Nanobody variants against a ribosomal subunit interface protein

Target, the ribosomal subunit interface protein from Bacteroidia: MEIRVQSVKFNADQKLLDFIDKKVNKLSRFFDDVIRTEVILSLLPDVDNKNVKIKVMIPGNDLVVEKNASTFEDAVVDCVAVLKDQLVRTKEKRGDVRKKMPVDELIG

Starting nanobody: DVQLVESGGGLVQPGGSLRLSCAASGFTFSLYLMGWFRQAPGKEREFIGAILPGGRIAYYAVSEKGRFTISRDNSKNTLYLQMNSLRPEDTAVYYCAASDDGSIDSMQNGEDLYWGQGTLVTVSS

In silico complex, binder last:
């Protein structure tokens, strides 16, 4: 899964990028056809000012989650938790036919 | 003896696409942070983005609008830049870079990097 990261008005460090890779890459286990994931990191003028916006692009839809936390790492975890639930629900609603490709069906 | 050789530059029409390659030798490519820069006529060298050794995650300058994609093939020691929807303002010499210390900060600032010689991209009718 490709992960595109940008940071607004600050430079992300290597440890944060590695953390994002580790946590966000796991989303591909919950949906087979993730096209791309985009992560935007921002600082806001508030308490818990680490903002993370994650967009997961799948065929026919984009899923977008935005969270604030005291660290970027915590905000990433919060985004991933919500996105995981959304991807699972989307897959169930579509009845992913590739999961049921006819390994058990007799074709006459 | 680090060597980086860019290729794939040339003349392209507005709206077109071009894929640049950077062939690397003289180091363990799969362990290096790699990046792309460009320098338009009369302007300072500009960071485009960098890609981590694993190849799954790329970090882009905030000014990048999603038209460019960085990738790497560690089995071929090659870095790529896919450029789509090209515009005249994309006209520049494009440079491949490798980070000696693996630091994203050094990469973004253009410091302590190994550089290729550049490949010219001209976007014009």
């Amino acid at each position: 899964m490709e992960i595109r990261v940008q940071s607004v008005k600050f430079n992300a460090d290597q440890k944060l990028l590695d953390f994002i890779d580790k946590k966000v890459n796991k989303l591909s286990r919950f949906f087979d056809d993730v096209i791309r994931t985009e992560v935007i990191l921002s600082l806001l003028p508030d308490v818990d000012n680490k903002n993370v916006k994650i967009k997961v692009m799948i065929p026919g839809n984009d899923l977008v989650v935005e969270k604030n936390a005291s660290t970027f790492e915590d905000a990433v975890v919060d985004c991933v938790a919500v996105l995981k639930d959304q991807l699972v629900r989307t897959k169930e609603k579509r009845g992913d036919v590739r999961k049921k490709m006819p390994v058990d069906e007799l074709i006459g | 003896d680090v060597q980086l050789v860019e290729s794939g530059g040339g003349l392209v029409q507005p709206g077109g696409s071009l894929r640049l390659s950077c062939a690397a030798s003289g180091f363990t490519f799969s362990l290096y942070l790699m990046g792309w820069f460009r320098q338009a006529p009369g302007k300072e060298r500009e960071f485009i983005g960098a890609i981590l050794p694993g190849g799954r995650i790329a970090y882009y300058a905030v000014s990048e609008k999603g038209r460019f994609t960085i990738s790497r093939d560690n089995s071929k020691n090659t870095l790529y830049l896919q450029m789509n929807s090209l515009r005249p303002e994309d006209t520049a010499v494009y440079y491949c870079a490798a980070s000696d210390d693996g630091s994203i900060d050094s990469m973004q600032n253009g410091e302590d990097l190994y550089w290729g010689q550049g490949t010219l991209v001209t976007v014009s009718s």

All structures and binding outcomes here were predicted from modelled interfaces, not measured.

1. Ala58→Pro/Tyr59→Arg had far lower predicted affinity than the starting design, which remained the parent. In the parent's CDR2, Ala58 made backbone hydrogen bonds with target strand residues Ile3 and Val5. Tyr59 lay against target Val5, Gln6, Ser7, Ala12 and Leu17, hydrogen-bonding to Ser7 and the Ala12 backbone. The variant could not be placed reliably. Proline lacks the backbone NH used in strand pairing and arginine lacks the aromatic ring, so either could have been responsible.

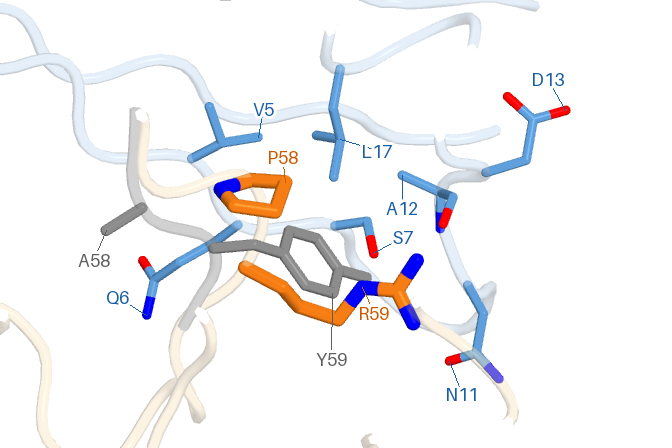
Ala58→Pro/Tyr59→Arg overlaid on the parent's pose, with old side chains gray, new ones orange and target residues, including Val5, Ser7 and Leu17, blue. The close-ups each come from a single predicted structure, whose polar contacts are dashed; the description keeps to bonds found in a majority of the models.

2. Leu52→Val/Ala58→Leu scored far below the parent. CDR2 Leu52 had rested on target helix residue Leu17, and the variant gave no dependable complex. Shortening that side chain or crowding the paired strand at position 58 might explain the drop.

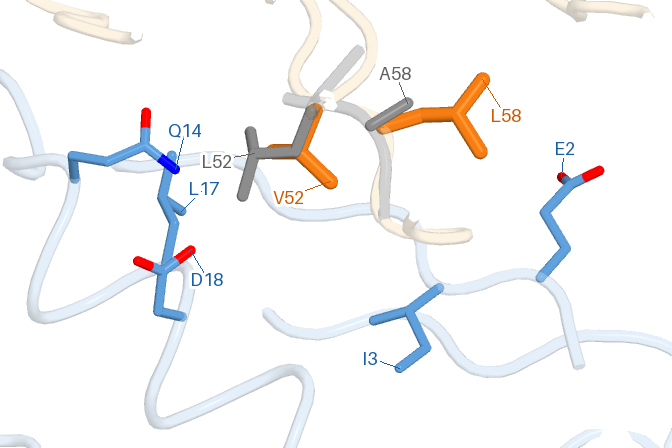
Leu52→Val/Ala58→Leu with target Glu2, Ile3 and Leu17.

3. Ile57→Trp/Ile104→His was predicted to diminish binding sharply. Ile57 had nestled among target Ile3, Val5, Leu17, Ile20 and Asp21, between strand and helix, while CDR3 Ile104 met target Asp13 and Leu17. No convincing pose emerged. Tryptophan may have been too bulky, or histidine a poor replacement for an aliphatic contact.

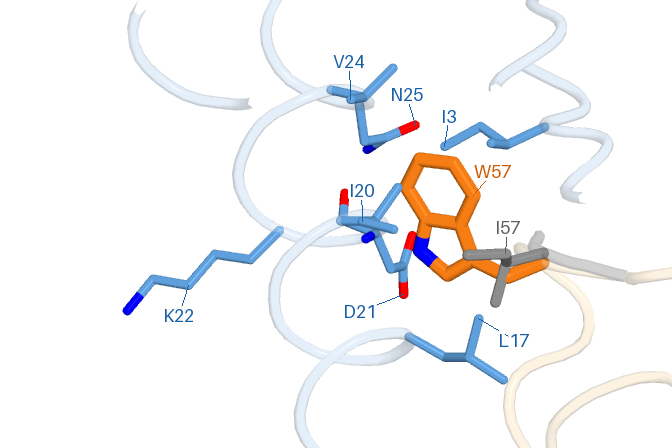
Ile57→Trp on the parent's pose, with target Ile3, Ile20 and Asp21.

4. With Gly102→Thr/Ile104→Gln, predicted binding was greatly reduced. CDR3 Gly102 had only grazed target Gln14, and the variant's placement was uncertain. Losing glycine's flexibility could have strained the loop, while polar glutamine may have suited target Leu17 less well than isoleucine.

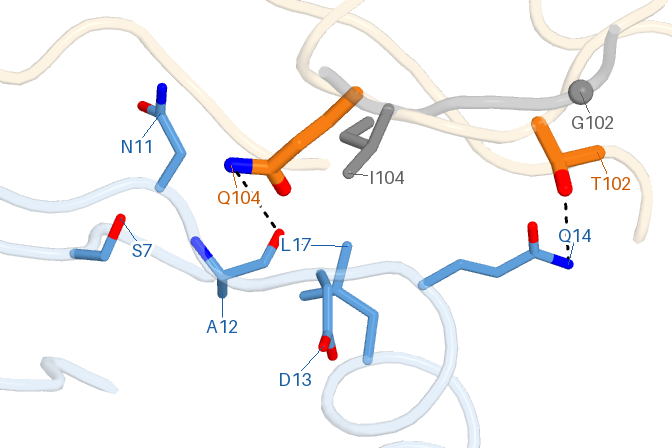
Gly102→Thr/Ile104→Gln with target Asp13, Gln14 and Leu17.

5. Ile57→Thr/Asp105→Gly was a better predicted binder and became the parent. Thr57 gave up contact with target Val5, Leu17 and Ile20 but stayed against Ile3 and Asp21, adding a hydrogen bond to the latter. CDR3 Asp105 had brushed target Asn11, whereas Gly105 made no lasting contact. Elsewhere, Leu52 reached target Asp21 and the Ile104 backbone bonded to target Gln14. A polar partner for Asp21 or a more flexible CDR3 could have helped, but the mutations were not tested separately.

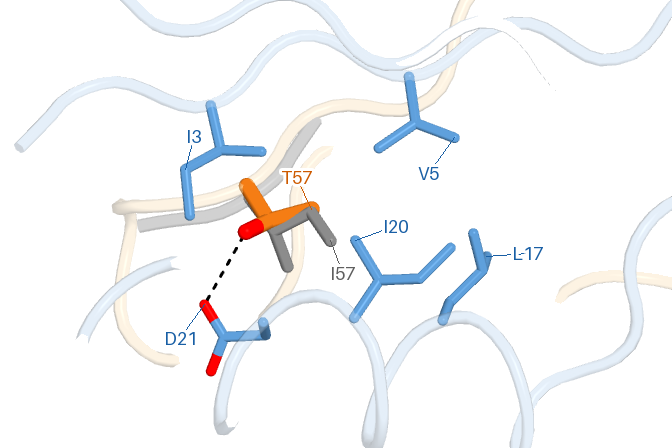
Ile57→Thr with target Ile3, Leu17 and Asp21.

6. Thr57→Arg/Tyr59→Ala scored far below the new parent. It removed both the hydroxyl facing target Asp21 and the ring spanning the target's strand and helix. Without a reliable model, neither loss could be singled out.

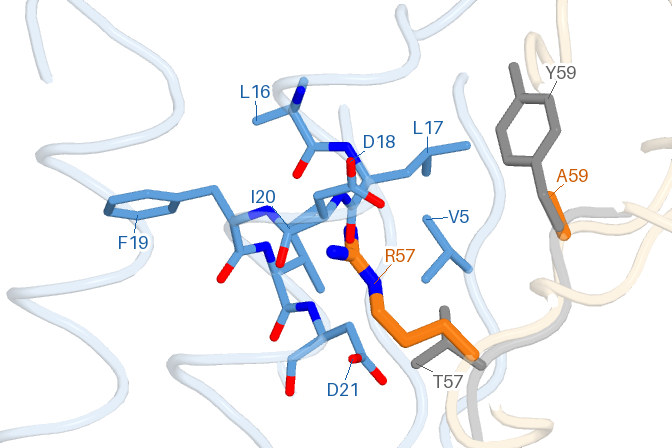
Thr57→Arg/Tyr59→Ala on the parent's pose, with target Val5, Leu17 and Asp21.

7. Ala58→Thr/Gln108→Ser had lower predicted affinity. Thr58 preserved the strand pairing and added a hydrogen bond to the target Ile3 backbone. In CDR3, Ser108 still bonded to target Asn11 but lacked glutamine's packing against it, and the Ile104 backbone bond to target Gln14 disappeared. These losses apparently outweighed the gain.

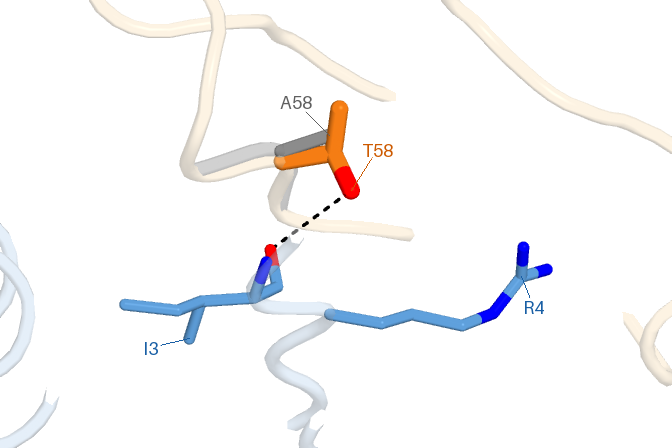
Ala58→Thr with target Ile3 and Arg4.

8. Arg56→Thr was predicted to boost binding and was carried forward. CDR2 Arg56 had formed a salt bridge with target Asp21 and leaned on target Asn25. Thr56 hydrogen-bonded to both and retained the backbone bond with target Ile3. In this background, a compact polar side chain seemed to serve the helix better than a long charged one.

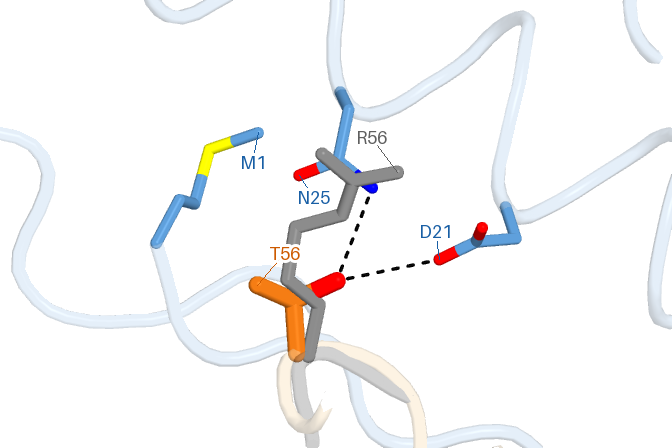
Arg56→Thr with target Met1, Asp21 and Asn25.

9. Met107→Glu made a much poorer predicted binder, with no trustworthy pose. CDR3 Met107 had no persistent contact with the target, so the contacts did not explain the result. An effect on loop shape was possible.

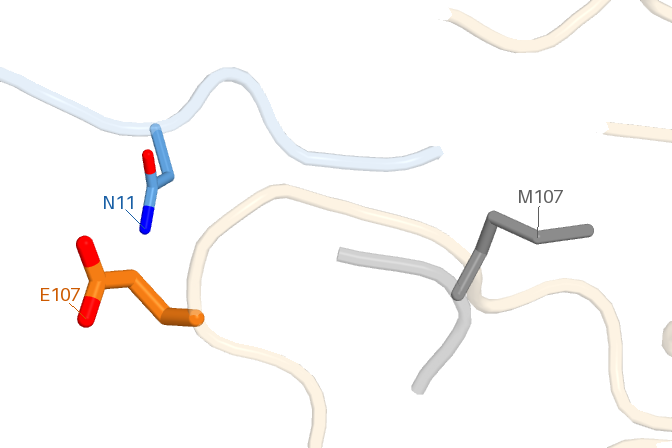
Met107→Glu on the parent's pose, with target Asn11.

10. For Leu33→Ile/Tyr59→Asn, predicted affinity was far lower. CDR1 Leu33 had only skimmed target Gln14, whereas Tyr59 was extensively engaged. Losing the ring seemed the likelier cause, although the paired mutations and an uncertain pose left this unproven.

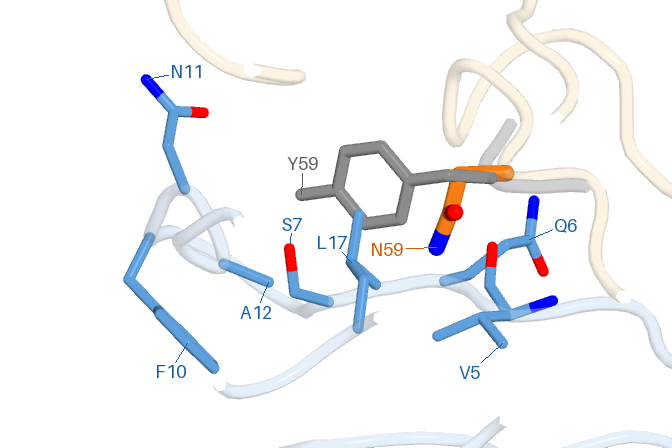
Tyr59→Asn on the parent's pose, with target Val5, Ser7 and Ala12.

11. Leu33→Phe/Tyr59→Pro also scored far below the parent, and its contacts could not be assigned. Proline removed the tyrosine ring and hydroxyl and may have distorted the paired strand, which would have masked any benefit from Phe33.

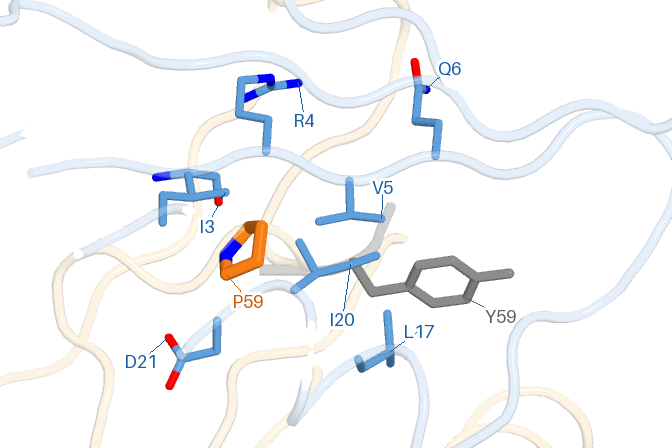
Tyr59→Pro on the parent's pose, with target Val5, Gln6 and Leu17.

12. After Ser103→Arg, predicted binding was reduced. Both side chains made only marginal contact from CDR3 to target Gln14, so the larger residue gained no evident grip, and the contacts left the decline unexplained.

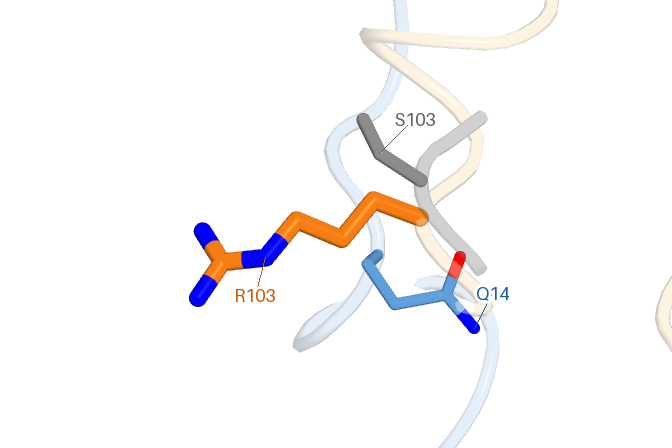
Ser103→Arg with target Gln14.

13. Ser103→Leu/Ile104→Val was predicted to diminish binding greatly. Leu103 remained at the fringe of target Gln14. Val104 kept the backbone bond to Gln14 and the contact with target Leu17, but lost isoleucine's packing against target Asp13 and Gln14. Binder Leu52 also slipped off Leu17. Thinner coverage of the helix may have contributed, though neither mutation was isolated.

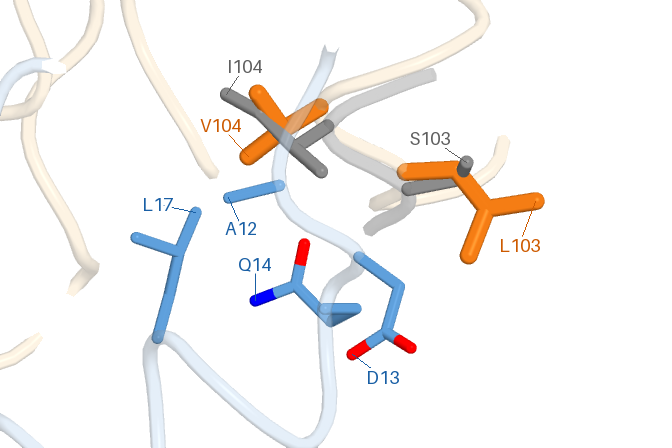
Ser103→Leu/Ile104→Val with target Asp13, Gln14 and Leu17.

14. Thr56→Ser/Leu113→Ala was a poorer predicted binder. Ser56 retained the bonds to target Ile3 and Asn25 but exchanged the one to Asp21 for one to the target Met1 backbone. Framework Tyr60 lost its contact with target Gln6. Neither residue at CDR3 position 113 engaged the target consistently, so releasing Asp21 was a plausible cause, though Ala113 could have acted indirectly.

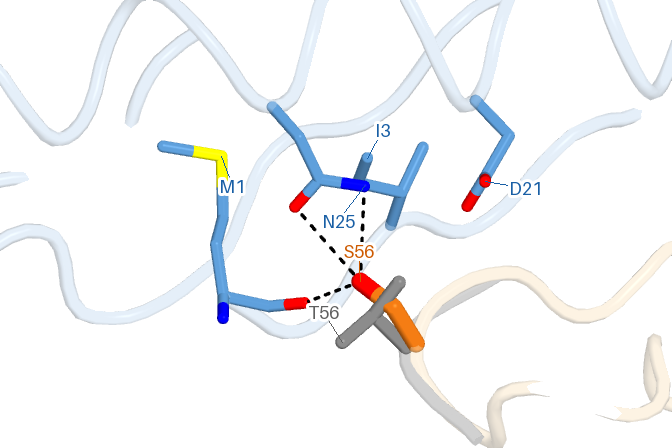
Thr56→Ser with target Met1, Asp21 and Asn25.

15. With Thr57→Asn/Tyr59→Ile, predicted binding was severely reduced, and no credible complex formed in the model. Isoleucine is hydrophobic but cannot supply tyrosine's side-chain hydrogen bonds, while asparagine is polar but lacks threonine's methyl group. Either difference could have mattered.

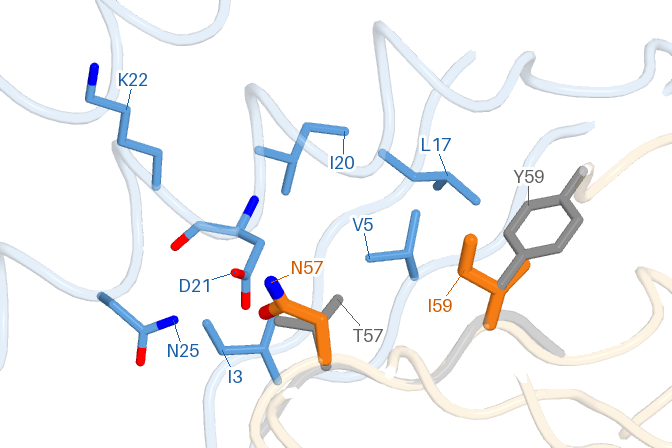
Thr57→Asn/Tyr59→Ile on the parent's pose, with target Ile3, Val5 and Asp21.

16. Thr57→Asn/Gln108→Tyr had far lower predicted affinity. The pose was unreliable even with Tyr59 intact. Asparagine may have fitted poorly between target Ile3 and Asp21, or Tyr108 may have disrupted the hydrogen bond and packing that glutamine made with target Asn11.

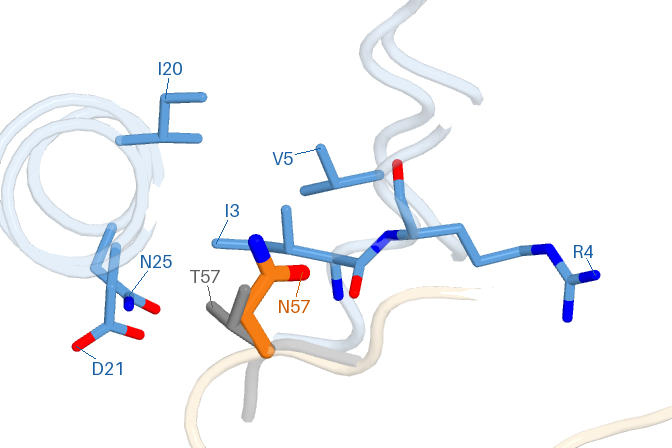
Thr57→Asn on the parent's pose, with target Ile3, Ile20 and Asp21.

17. Leu33→Trp/Thr56→Arg scored above the parent and replaced it. Where leucine had scarcely reached target Gln14, Trp33 lay against both Gln14 and Leu17. Arg56 restored the salt bridge to target Asp21 and rested against it and Asn25. Leu52 no longer contacted target Leu17, nor Ile104 target Asp13. This design differed from variant 5 only by Trp33 and outranked that variant's successor, which supported a benefit from tryptophan, probably through its broad ring covering the helix. Trp33 with Thr56 was not tested.

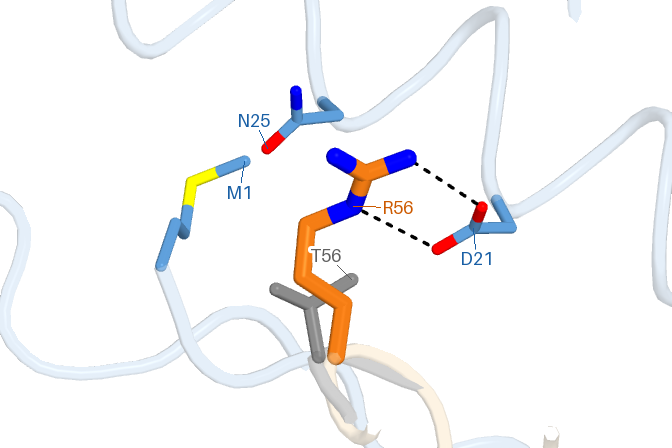
Thr56→Arg with target Met1, Asp21 and Asn25.

Variant 17 was the best design overall, carrying Leu33→Trp/Ile57→Thr/Asp105→Gly relative to the start. Its predicted affinity was far higher than the starting nanobody's, and its interface was modelled with confidence.

Final sequence: DVQLVESGGGLVQPGGSLRLSCAASGFTFSLYWMGWFRQAPGKEREFIGAILPGGRTAYYAVSEKGRFTISRDNSKNTLYLQMNSLRPEDTAVYYCAASDDGSIGSMQNGEDLYWGQGTLVTVSS

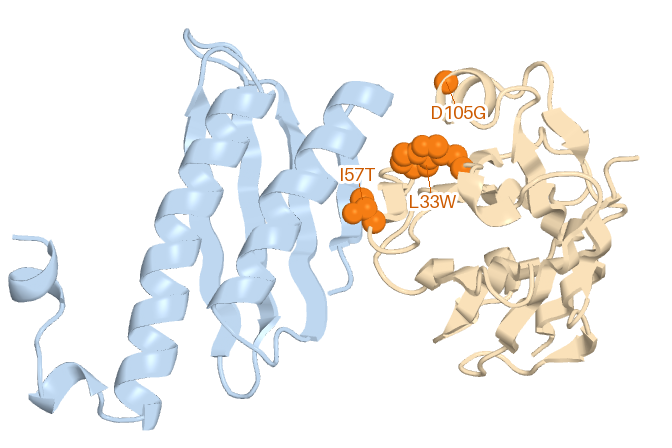
The final complex, with the target pale blue, the binder pale orange and side chains differing from the start as orange spheres.

The predictions favored a binder that paired its backbone with target Ile3 and Val5 through positions 56, 58 and 60, with a small alanine at 58 and tyrosine at 59 supplying both a ring and a hydroxyl. Framework Tyr60, Ala61, Val62, Glu64 and Phe68, never mutated, extended the interface along target Arg4, Gln6 and Val8. Near target Asp21 and Asn25, the preferred side chains were hydrogen-bond donors: threonine or arginine at 56, and threonine at 57, which arrived together with Gly105. Target Gln14 and Leu17 were best covered by large hydrophobic residues, Trp33 and Ile104, while Gln108 engaged target Asn11 and Ala12.

The predictions disfavored every variant that replaced Ala58, Tyr59, Ile104 or Gln108, or put tryptophan, arginine or asparagine at 57, although each of those changes came with a second mutation. Arg103 and Glu107 each lowered predicted binding alone, so positions with little target contact were not necessarily free to change.